The target is the transcription elongation factor SPT4 homolog from Mesangiospermae.

Its sequence, whose residues carry no prefix: MGSSAPPAQIPTSFGHELRACLRCRLVKTYDQFRENGCENCPFFKMDEDPERIVDCTTPNFNGIISVMDPTRSWAARWLRIGKFVPGVYTLAVSEALPDDLQALCEEERVQYAPPKRV

The starting antibody Fv, numbered sequentially along its heavy (H:) and light (L:) chains: VH: QVQLVQSGAEVKKPGASVKVSCKASGYTFTQSIMNWVRQAPGQGLEWMGWISAQDGITNYAQKVQGRVTMTADTSTSTAYMDLRSLRSDDTAVYYCARRTRDYGYRLIRHMDVWGQGTTVTVSS VL: DIVMTQTPLSLSVTPGQPASISCKSSQSVQYTNGYYKLYWYLQKPGQPPQLLIYEASNRASGVPDRFSGSGSGTDFTLKISRVEAEDVGIYYCMQKRSSARTFGQGTKVEIK

Co-folded model of the target and the binder:
Amino acid sequence: MGSSAPPAQIPTSFGHELRACLRCRLVKTYDQFRENGCENCPFFKMDEDPERIVDCTTPNFNGIISVMDPTRSWAARWLRIGKFVPGVYTLAVSEALPDDLQALCEEERVQYAPPKRV
Amino acid sequence: QVQLVQSGAEVKKPGASVKVSCKASGYTFTQSIMNWVRQAPGQGLEWMGWISAQDGITNYAQKVQGRVTMTADTSTSTAYMDLRSLRSDDTAVYYCARRTRDYGYRLIRHMDVWGQGTTVTVSS
Amino acid sequence: DIVMTQTPLSLSVTPGQPASISCKSSQSVQYTNGYYKLYWYLQKPGQPPQLLIYEASNRASGVPDRFSGSGSGTDFTLKISRVEAEDVGIYYCMQKRSSARTFGQGTKVEIK
């Protein structure tokens, strides 16, 4: 099997400044998203505009797990993150990605599954 | 119905501070960004910055960086803009303008509702 | 910062005639295919600004269809097919492509 991509930044604290990406569920601090964006979702360009961080991430997430080898982790398969880089992930987000950003995902030919609806 | 009501006019001397309030109603305040835009007499619009009401994230225009603090009080649905070290060229009408992240039917993520404006006059 | 340049700065129009306002940005305001972070506002006398056009070409709710926006990249146009008395005011373009939002200088539209 090929090697995994380099890991995402690991949160420097686990307090109130953590946010989860609404697409891939990667968890980092606001400053880390500001610095490098989302490593799984460079097309969101969070490092270029802080408004993209507000729109593409949420502080409202439930549970976290550290996944250092997602290609070999049964937890990563459960959470449908086996194709993403190693990092810290949330178990769930309750907010959906905004419609224009969902359209961006379609144009980039990347998967997006909204949280439960209706 | 969505409404932004700003605090009243202020007259200040150079070197003082001003804190303008913007009370929101008719929408979910915590799911919005509040922008602040000012307009000097007879001049165009100048964006000053924004605050995310949910989490206090801010982004300030470079021209006012270091002199401005934007805050949000979710318990009263009120945003504040505090401008310090006032100069005569800070004389302007200050507007708040919301941007919301709507889930569902229409995605409106731009400054669509504006407050009535707050006149701040800085004179020696 | 992205500089937004409007032309003309002032426009006198006979009622019922068309008007056209240009907005040029110093850098592309294209976000992705078909998405431009370019907006048009109207500030009527004595009022706060109101949104007319979002994402270069979409009319905001309640905006009459005589208003239309077009353009791409760095060159954008607001057109009013038939100017009415209620259209008097100052029109601004604004970009949201960069973290520092900027407005054009404004175009004052008057009735002859």

All structures and outcomes here are computed predictions, untested by experiment.

We begin with asparagine in place of H:Arg106 and serine in place of L:Lys96. Predicted binding is improved, and both changes stay. The asparagine brushes target Pro98, Asp99 and Asp100, whereas the arginine had no steady partner. The serine gives up a salt bridge to Glu51, which gains a hydrogen bond from H:Trp50. Either change could be responsible.

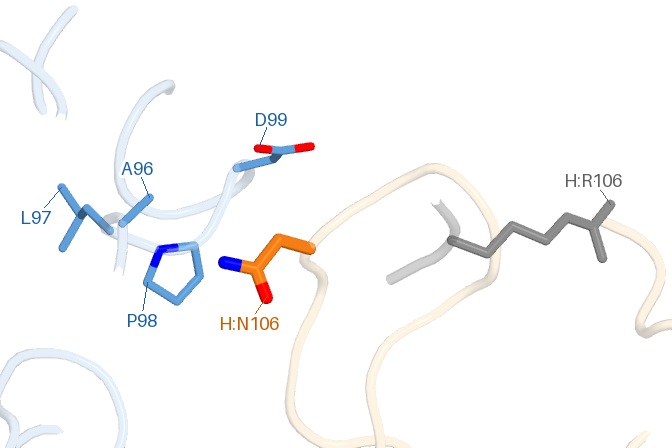
Asparagine (orange) in place of H:Arg106 (gray), with target Ala96, Leu97, Pro98 and Asp99 in blue. The close-ups each come from a single predicted structure, whose polar contacts are dashed; the text follows the consensus of the predictions, so the two can differ.

Round two tries aspartate in place of H:Ile33, lysine in place of H:Arg109 and arginine in place of L:Glu55. This is a poorer predicted binder, so the changes are dropped. The pose shifts, and although L:Arg55 pairs with Asp100, the lysine loses bridges to Asp49 and Asp55. The aspartate trades packing on Val54 for likely repulsion from Glu51.

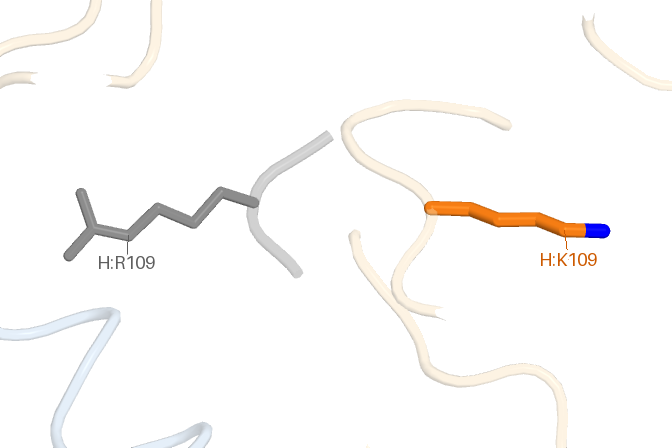
Lysine in place of H:Arg109.

Round three puts asparagine in place of H:Ile33, tryptophan in place of L:Tyr31 and leucine in place of L:Tyr35. Predicted binding is sharply reduced. In a shifted pose, the asparagine leaves Val54 for Glu51, the tryptophan lacks the tyrosine's hydrogen bonds to Arg52 and Asp55, and the leucine loses touch with Asp100 and Ala103.

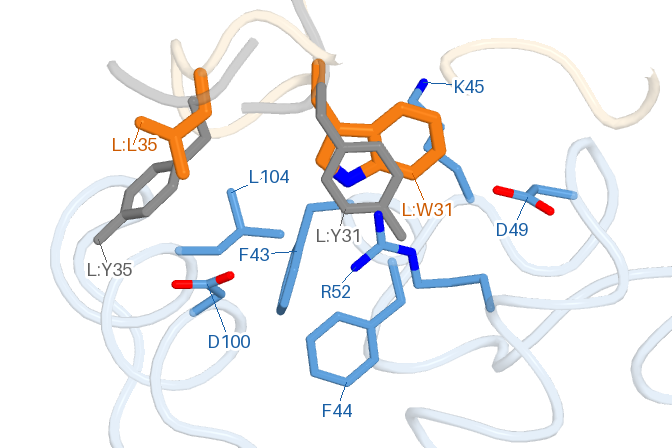
Tryptophan in place of L:Tyr31 and leucine in place of L:Tyr35, with target Lys45, Arg52 and Asp100.

Next come leucine in place of H:Ile108, leucine in place of L:Tyr31, proline in place of L:Thr32 and glycine in place of L:Ser98. The predicted effect is negative. H:Leu108 loses the packing against Asp55, Pro98 and Asp100, and L:Leu31 only grazes Arg52. Proline cannot donate the threonine's hydrogen bond to the Asp100 backbone.

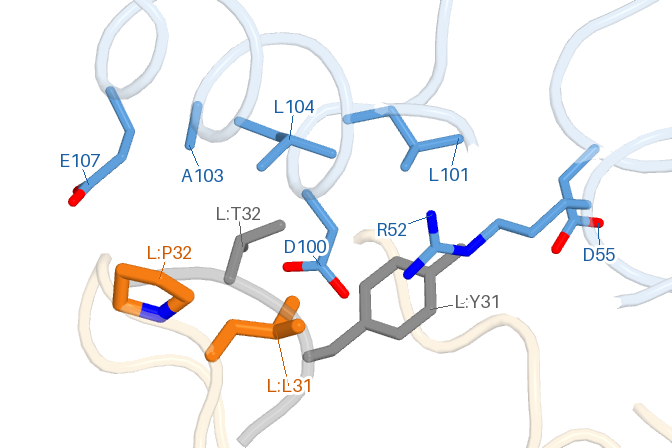
Leucine in place of L:Tyr31 and proline in place of L:Thr32, with target Arg52, Asp100, Leu104 and Glu107.

Round five has asparagine in place of H:Ile57, threonine in place of H:Arg109 and glutamate in place of L:Asn33. It is expected to be a weaker binder. Contact with Tyr30 survives, but the arginine's salt bridges go. The glutamate loses the asparagine's hold on Glu107, perhaps because the two acids repel.

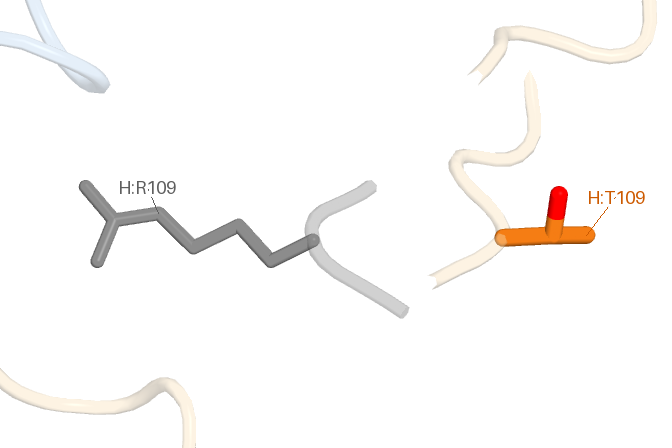
Threonine in place of H:Arg109.

Still building on round one, round six puts arginine in place of H:Gln54, glutamate in place of H:Asp55, arginine in place of L:Gln30 and lysine in place of L:Asn33. This better predicted binder becomes the best design so far. L:Arg30 makes a new salt bridge to Glu107, although L:Lys33 touches that residue less than the asparagine did. The longer H:Glu55 keeps the bridge to Arg19 and adds packing, while H:Arg54 stays against Pro59 but loses a hydrogen bond to Asn60. Better charge pairing is a plausible reason.

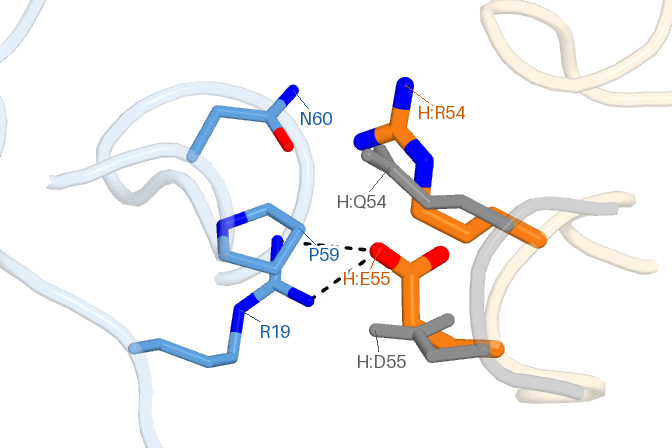
Arginine in place of H:Gln54 and glutamate in place of H:Asp55, with target Arg19, Pro59 and Asn60.

Round seven brings tyrosine in place of H:Arg99, lysine in place of L:Arg30 and alanine in place of L:Ser99. Predicted binding is reduced. From the third heavy-chain loop, H:Arg99 bridged Glu51 and Asp55, a helical turn apart; the neutral tyrosine holds only Glu51, by a hydrogen bond and packing. The lysine also drops the bridge to Glu107.

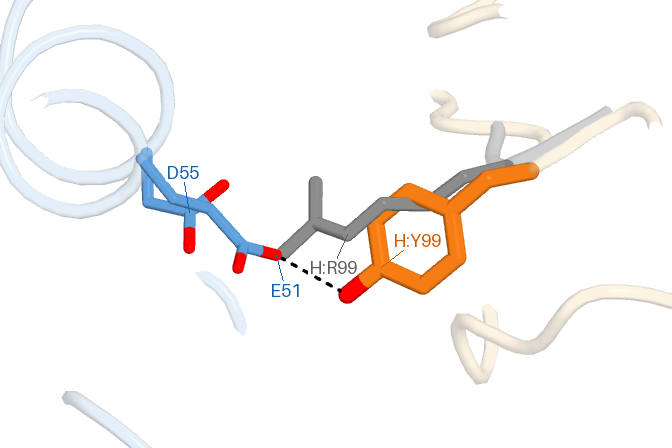
Tyrosine in place of H:Arg99, with target Glu51 and Asp55.

With valine in place of H:Ile57 and histidine in place of H:Arg99, round eight gives a poorer predicted binder. The smaller valine keeps Tyr30 but loses Val54. Histidine, short and mostly uncharged, replaces neither of the arginine's salt bridges.

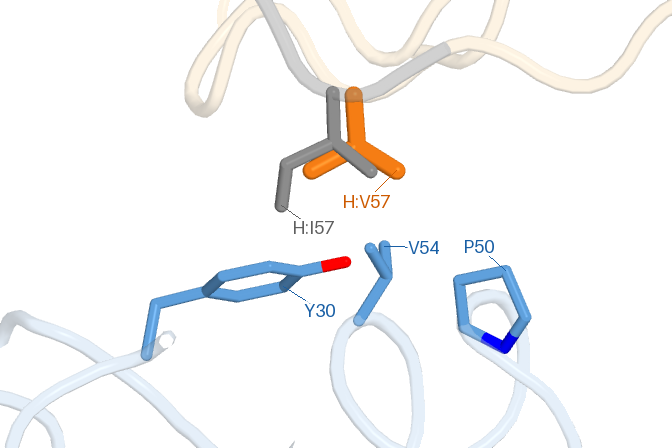
Valine in place of H:Ile57, with target Tyr30, Pro50 and Val54.

Round nine tries leucine in place of L:Tyr31, alanine in place of L:Ser99 and lysine in place of L:Arg101. The predicted effect is positive, making this the best design so far. The alanine rests against Asp49, which the serine only grazed, and the lysine preserves the bridge to Glu51. The leucine keeps Asp100 but gives up Arg52 and Leu101, so the contacts do not readily explain the gain.

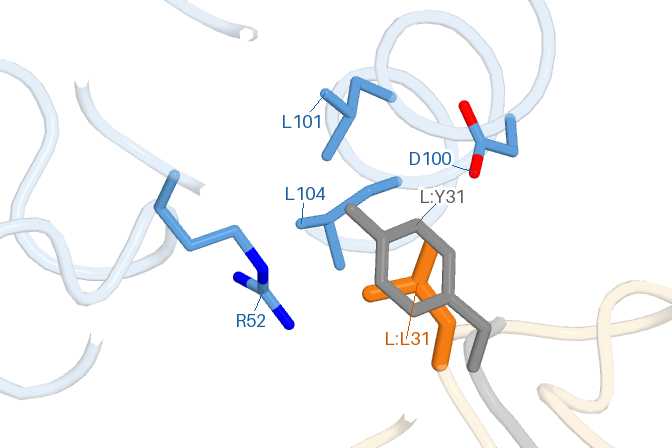
Leucine in place of L:Tyr31, with target Arg52, Asp100, Leu101 and Leu104.

Now take valine in place of H:Ile33, phenylalanine in place of H:Trp50, asparagine in place of L:Thr32 and valine in place of L:Lys37. We expect a much weaker binder. Both smaller heavy-chain residues retreat from Val54, the asparagine moves a hydrogen bond from Glu107 to the Asp100 backbone, and the lysine's bridge to Asp100 disappears. Hydrophobic and ionic losses may both contribute.

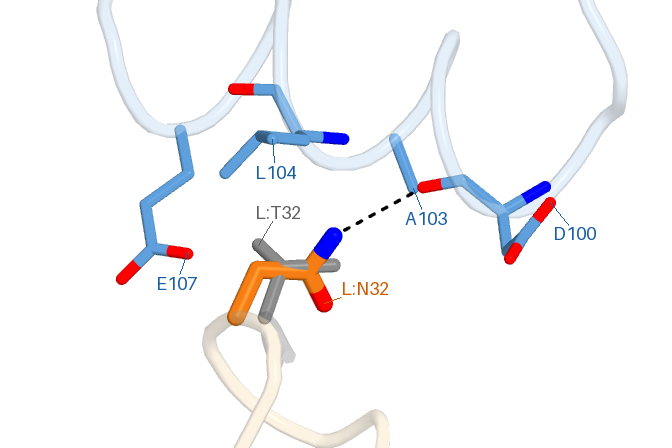
Asparagine in place of L:Thr32, with target Asp100, Ala103, Leu104 and Glu107.

Round eleven puts tyrosine in place of H:Thr100 and alanine in place of H:His110. Predicted binding is essentially unchanged, and neither is kept. Both positions lack steady target contact before and after.

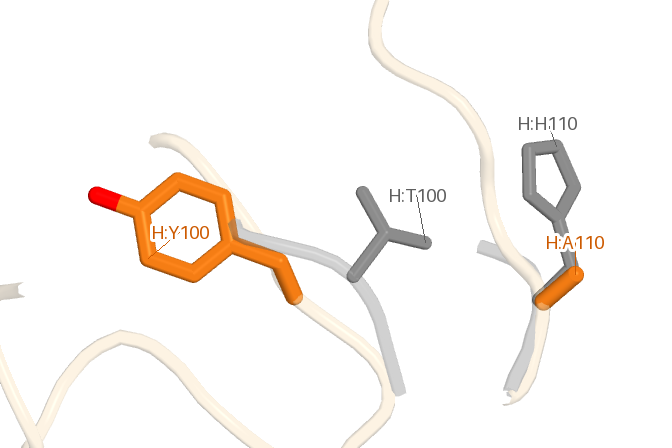
Tyrosine in place of H:Thr100 and alanine in place of H:His110.

Round twelve has isoleucine in place of H:Met34, tyrosine in place of H:Gly104 and leucine in place of H:Arg109. The predicted effect is about neutral. The first two positions stay clear of the target, while the leucine gives up bridges to Asp55 and Asp100. New contacts from H:Arg101 to Ala96 and Pro98 may compensate.

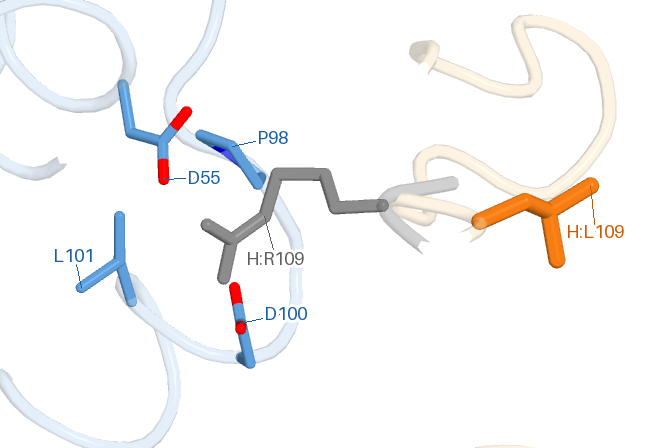
Leucine in place of H:Arg109, with target Asp55, Pro98, Asp100 and Leu101.

Again starting from round nine, we have glycine in place of H:Arg99, valine in place of H:Leu107 and phenylalanine in place of L:Leu31. The result is a poorer predicted binder. Phenylalanine adds packing against Arg52, Leu101 and Leu104, but glycine removes the bridges to Glu51 and Asp55, and H:Arg109 loses contacts too.

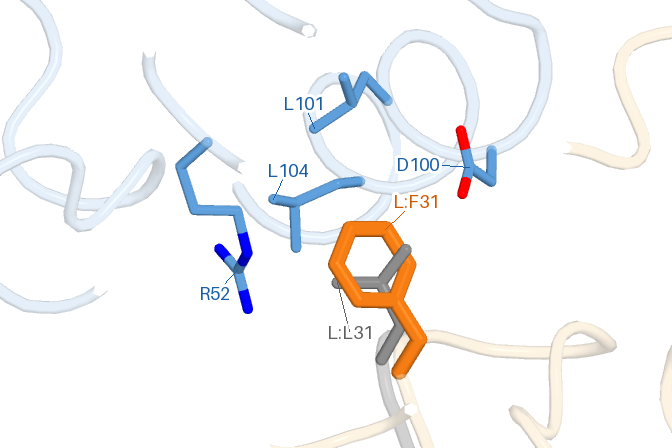
Phenylalanine in place of L:Leu31, with target Arg52, Asp100, Leu101 and Leu104.

Round fourteen combines leucine in place of H:Ile33, tyrosine in place of H:Gly104, glycine in place of H:Tyr105 and leucine in place of H:Arg109. Predicted binding stays about level, and nothing carries forward. Contact with Val54 loosens and the arginine's bridges vanish, while H:Arg101 again picks up Ala96 and Pro98.

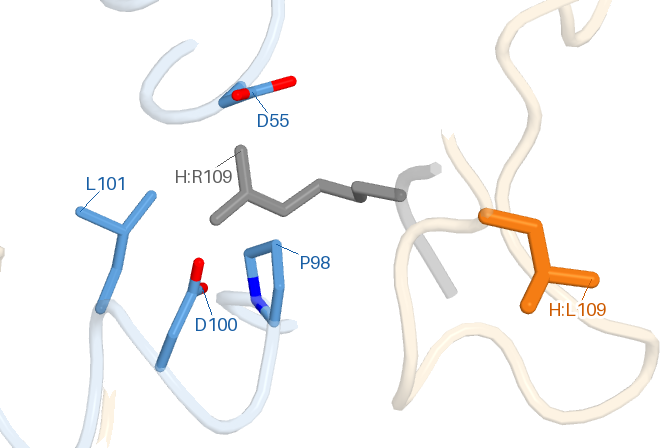
Leucine in place of H:Arg109, with target Asp55, Pro98, Asp100 and Leu101.

Round fifteen tries isoleucine in place of H:Met34 and leucine in place of H:Arg109. Predicted binding is much the same. The bridges go again, while H:Arg99 settles against Glu51 and H:Arg101 against Pro98, suggesting that neighbouring arginines can cover the loss.

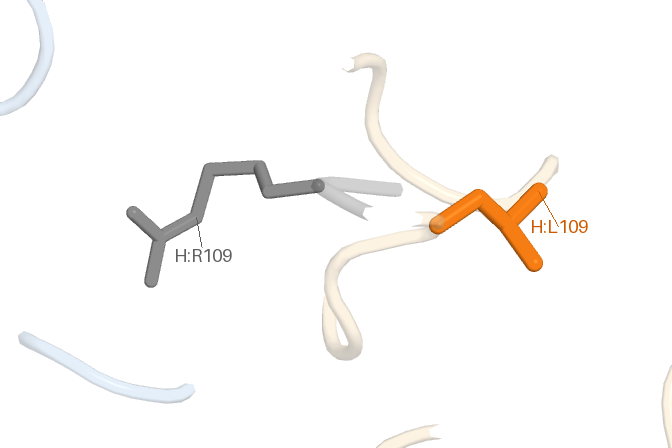
Leucine in place of H:Arg109.

The best design overall carries the changes of rounds one, six and nine. It is a far better predicted binder than the start, with a confidently modelled interface.

Its sequence: VH: QVQLVQSGAEVKKPGASVKVSCKASGYTFTQSIMNWVRQAPGQGLEWMGWISAREGITNYAQKVQGRVTMTADTSTSTAYMDLRSLRSDDTAVYYCARRTRDYGYNLIRHMDVWGQGTTVTVSS VL: DIVMTQTPLSLSVTPGQPASISCKSSQSVRLTKGYYKLYWYLQKPGQPPQLLIYEASNRASGVPDRFSGSGSGTDFTLKISRVEAEDVGIYYCMQSRSAAKTFGQGTKVEIK

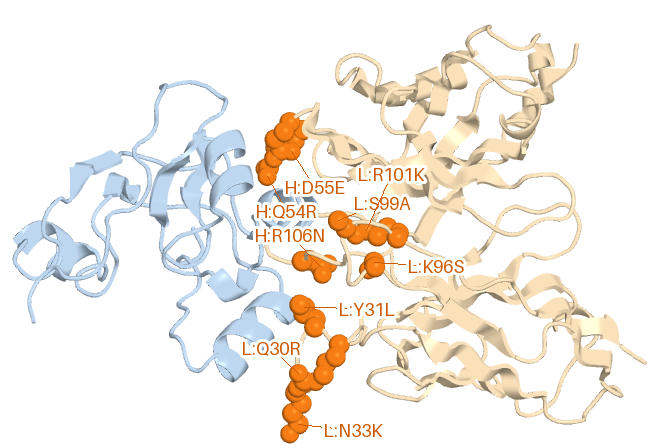
The final complex, with the target pale blue, the binder pale orange and side chains that differ from the start as orange spheres.

So what does this target want? The predictions favor positive side chains facing its acidic helices: H:Arg99 at Glu51 and Asp55, L:Lys101 at Glu51, L:Lys37 at Asp100 and L:Arg30 at Glu107. Conversely, target Arg19 pairs with an acid, H:Glu55. They also favor bulky hydrophobic cover around Val54, from H:Ile33, H:Trp50 and H:Ile57, with L:Thr32 and L:Tyr35 lying against the helix around Ala103.

The changes to avoid appear to be replacing H:Arg99, making the residues around Val54 smaller or polar, and setting an acid beside the target's acids, although none was tried alone. Not every salt bridge is needed, however: leucine in place of H:Arg109 leaves predicted binding about unchanged.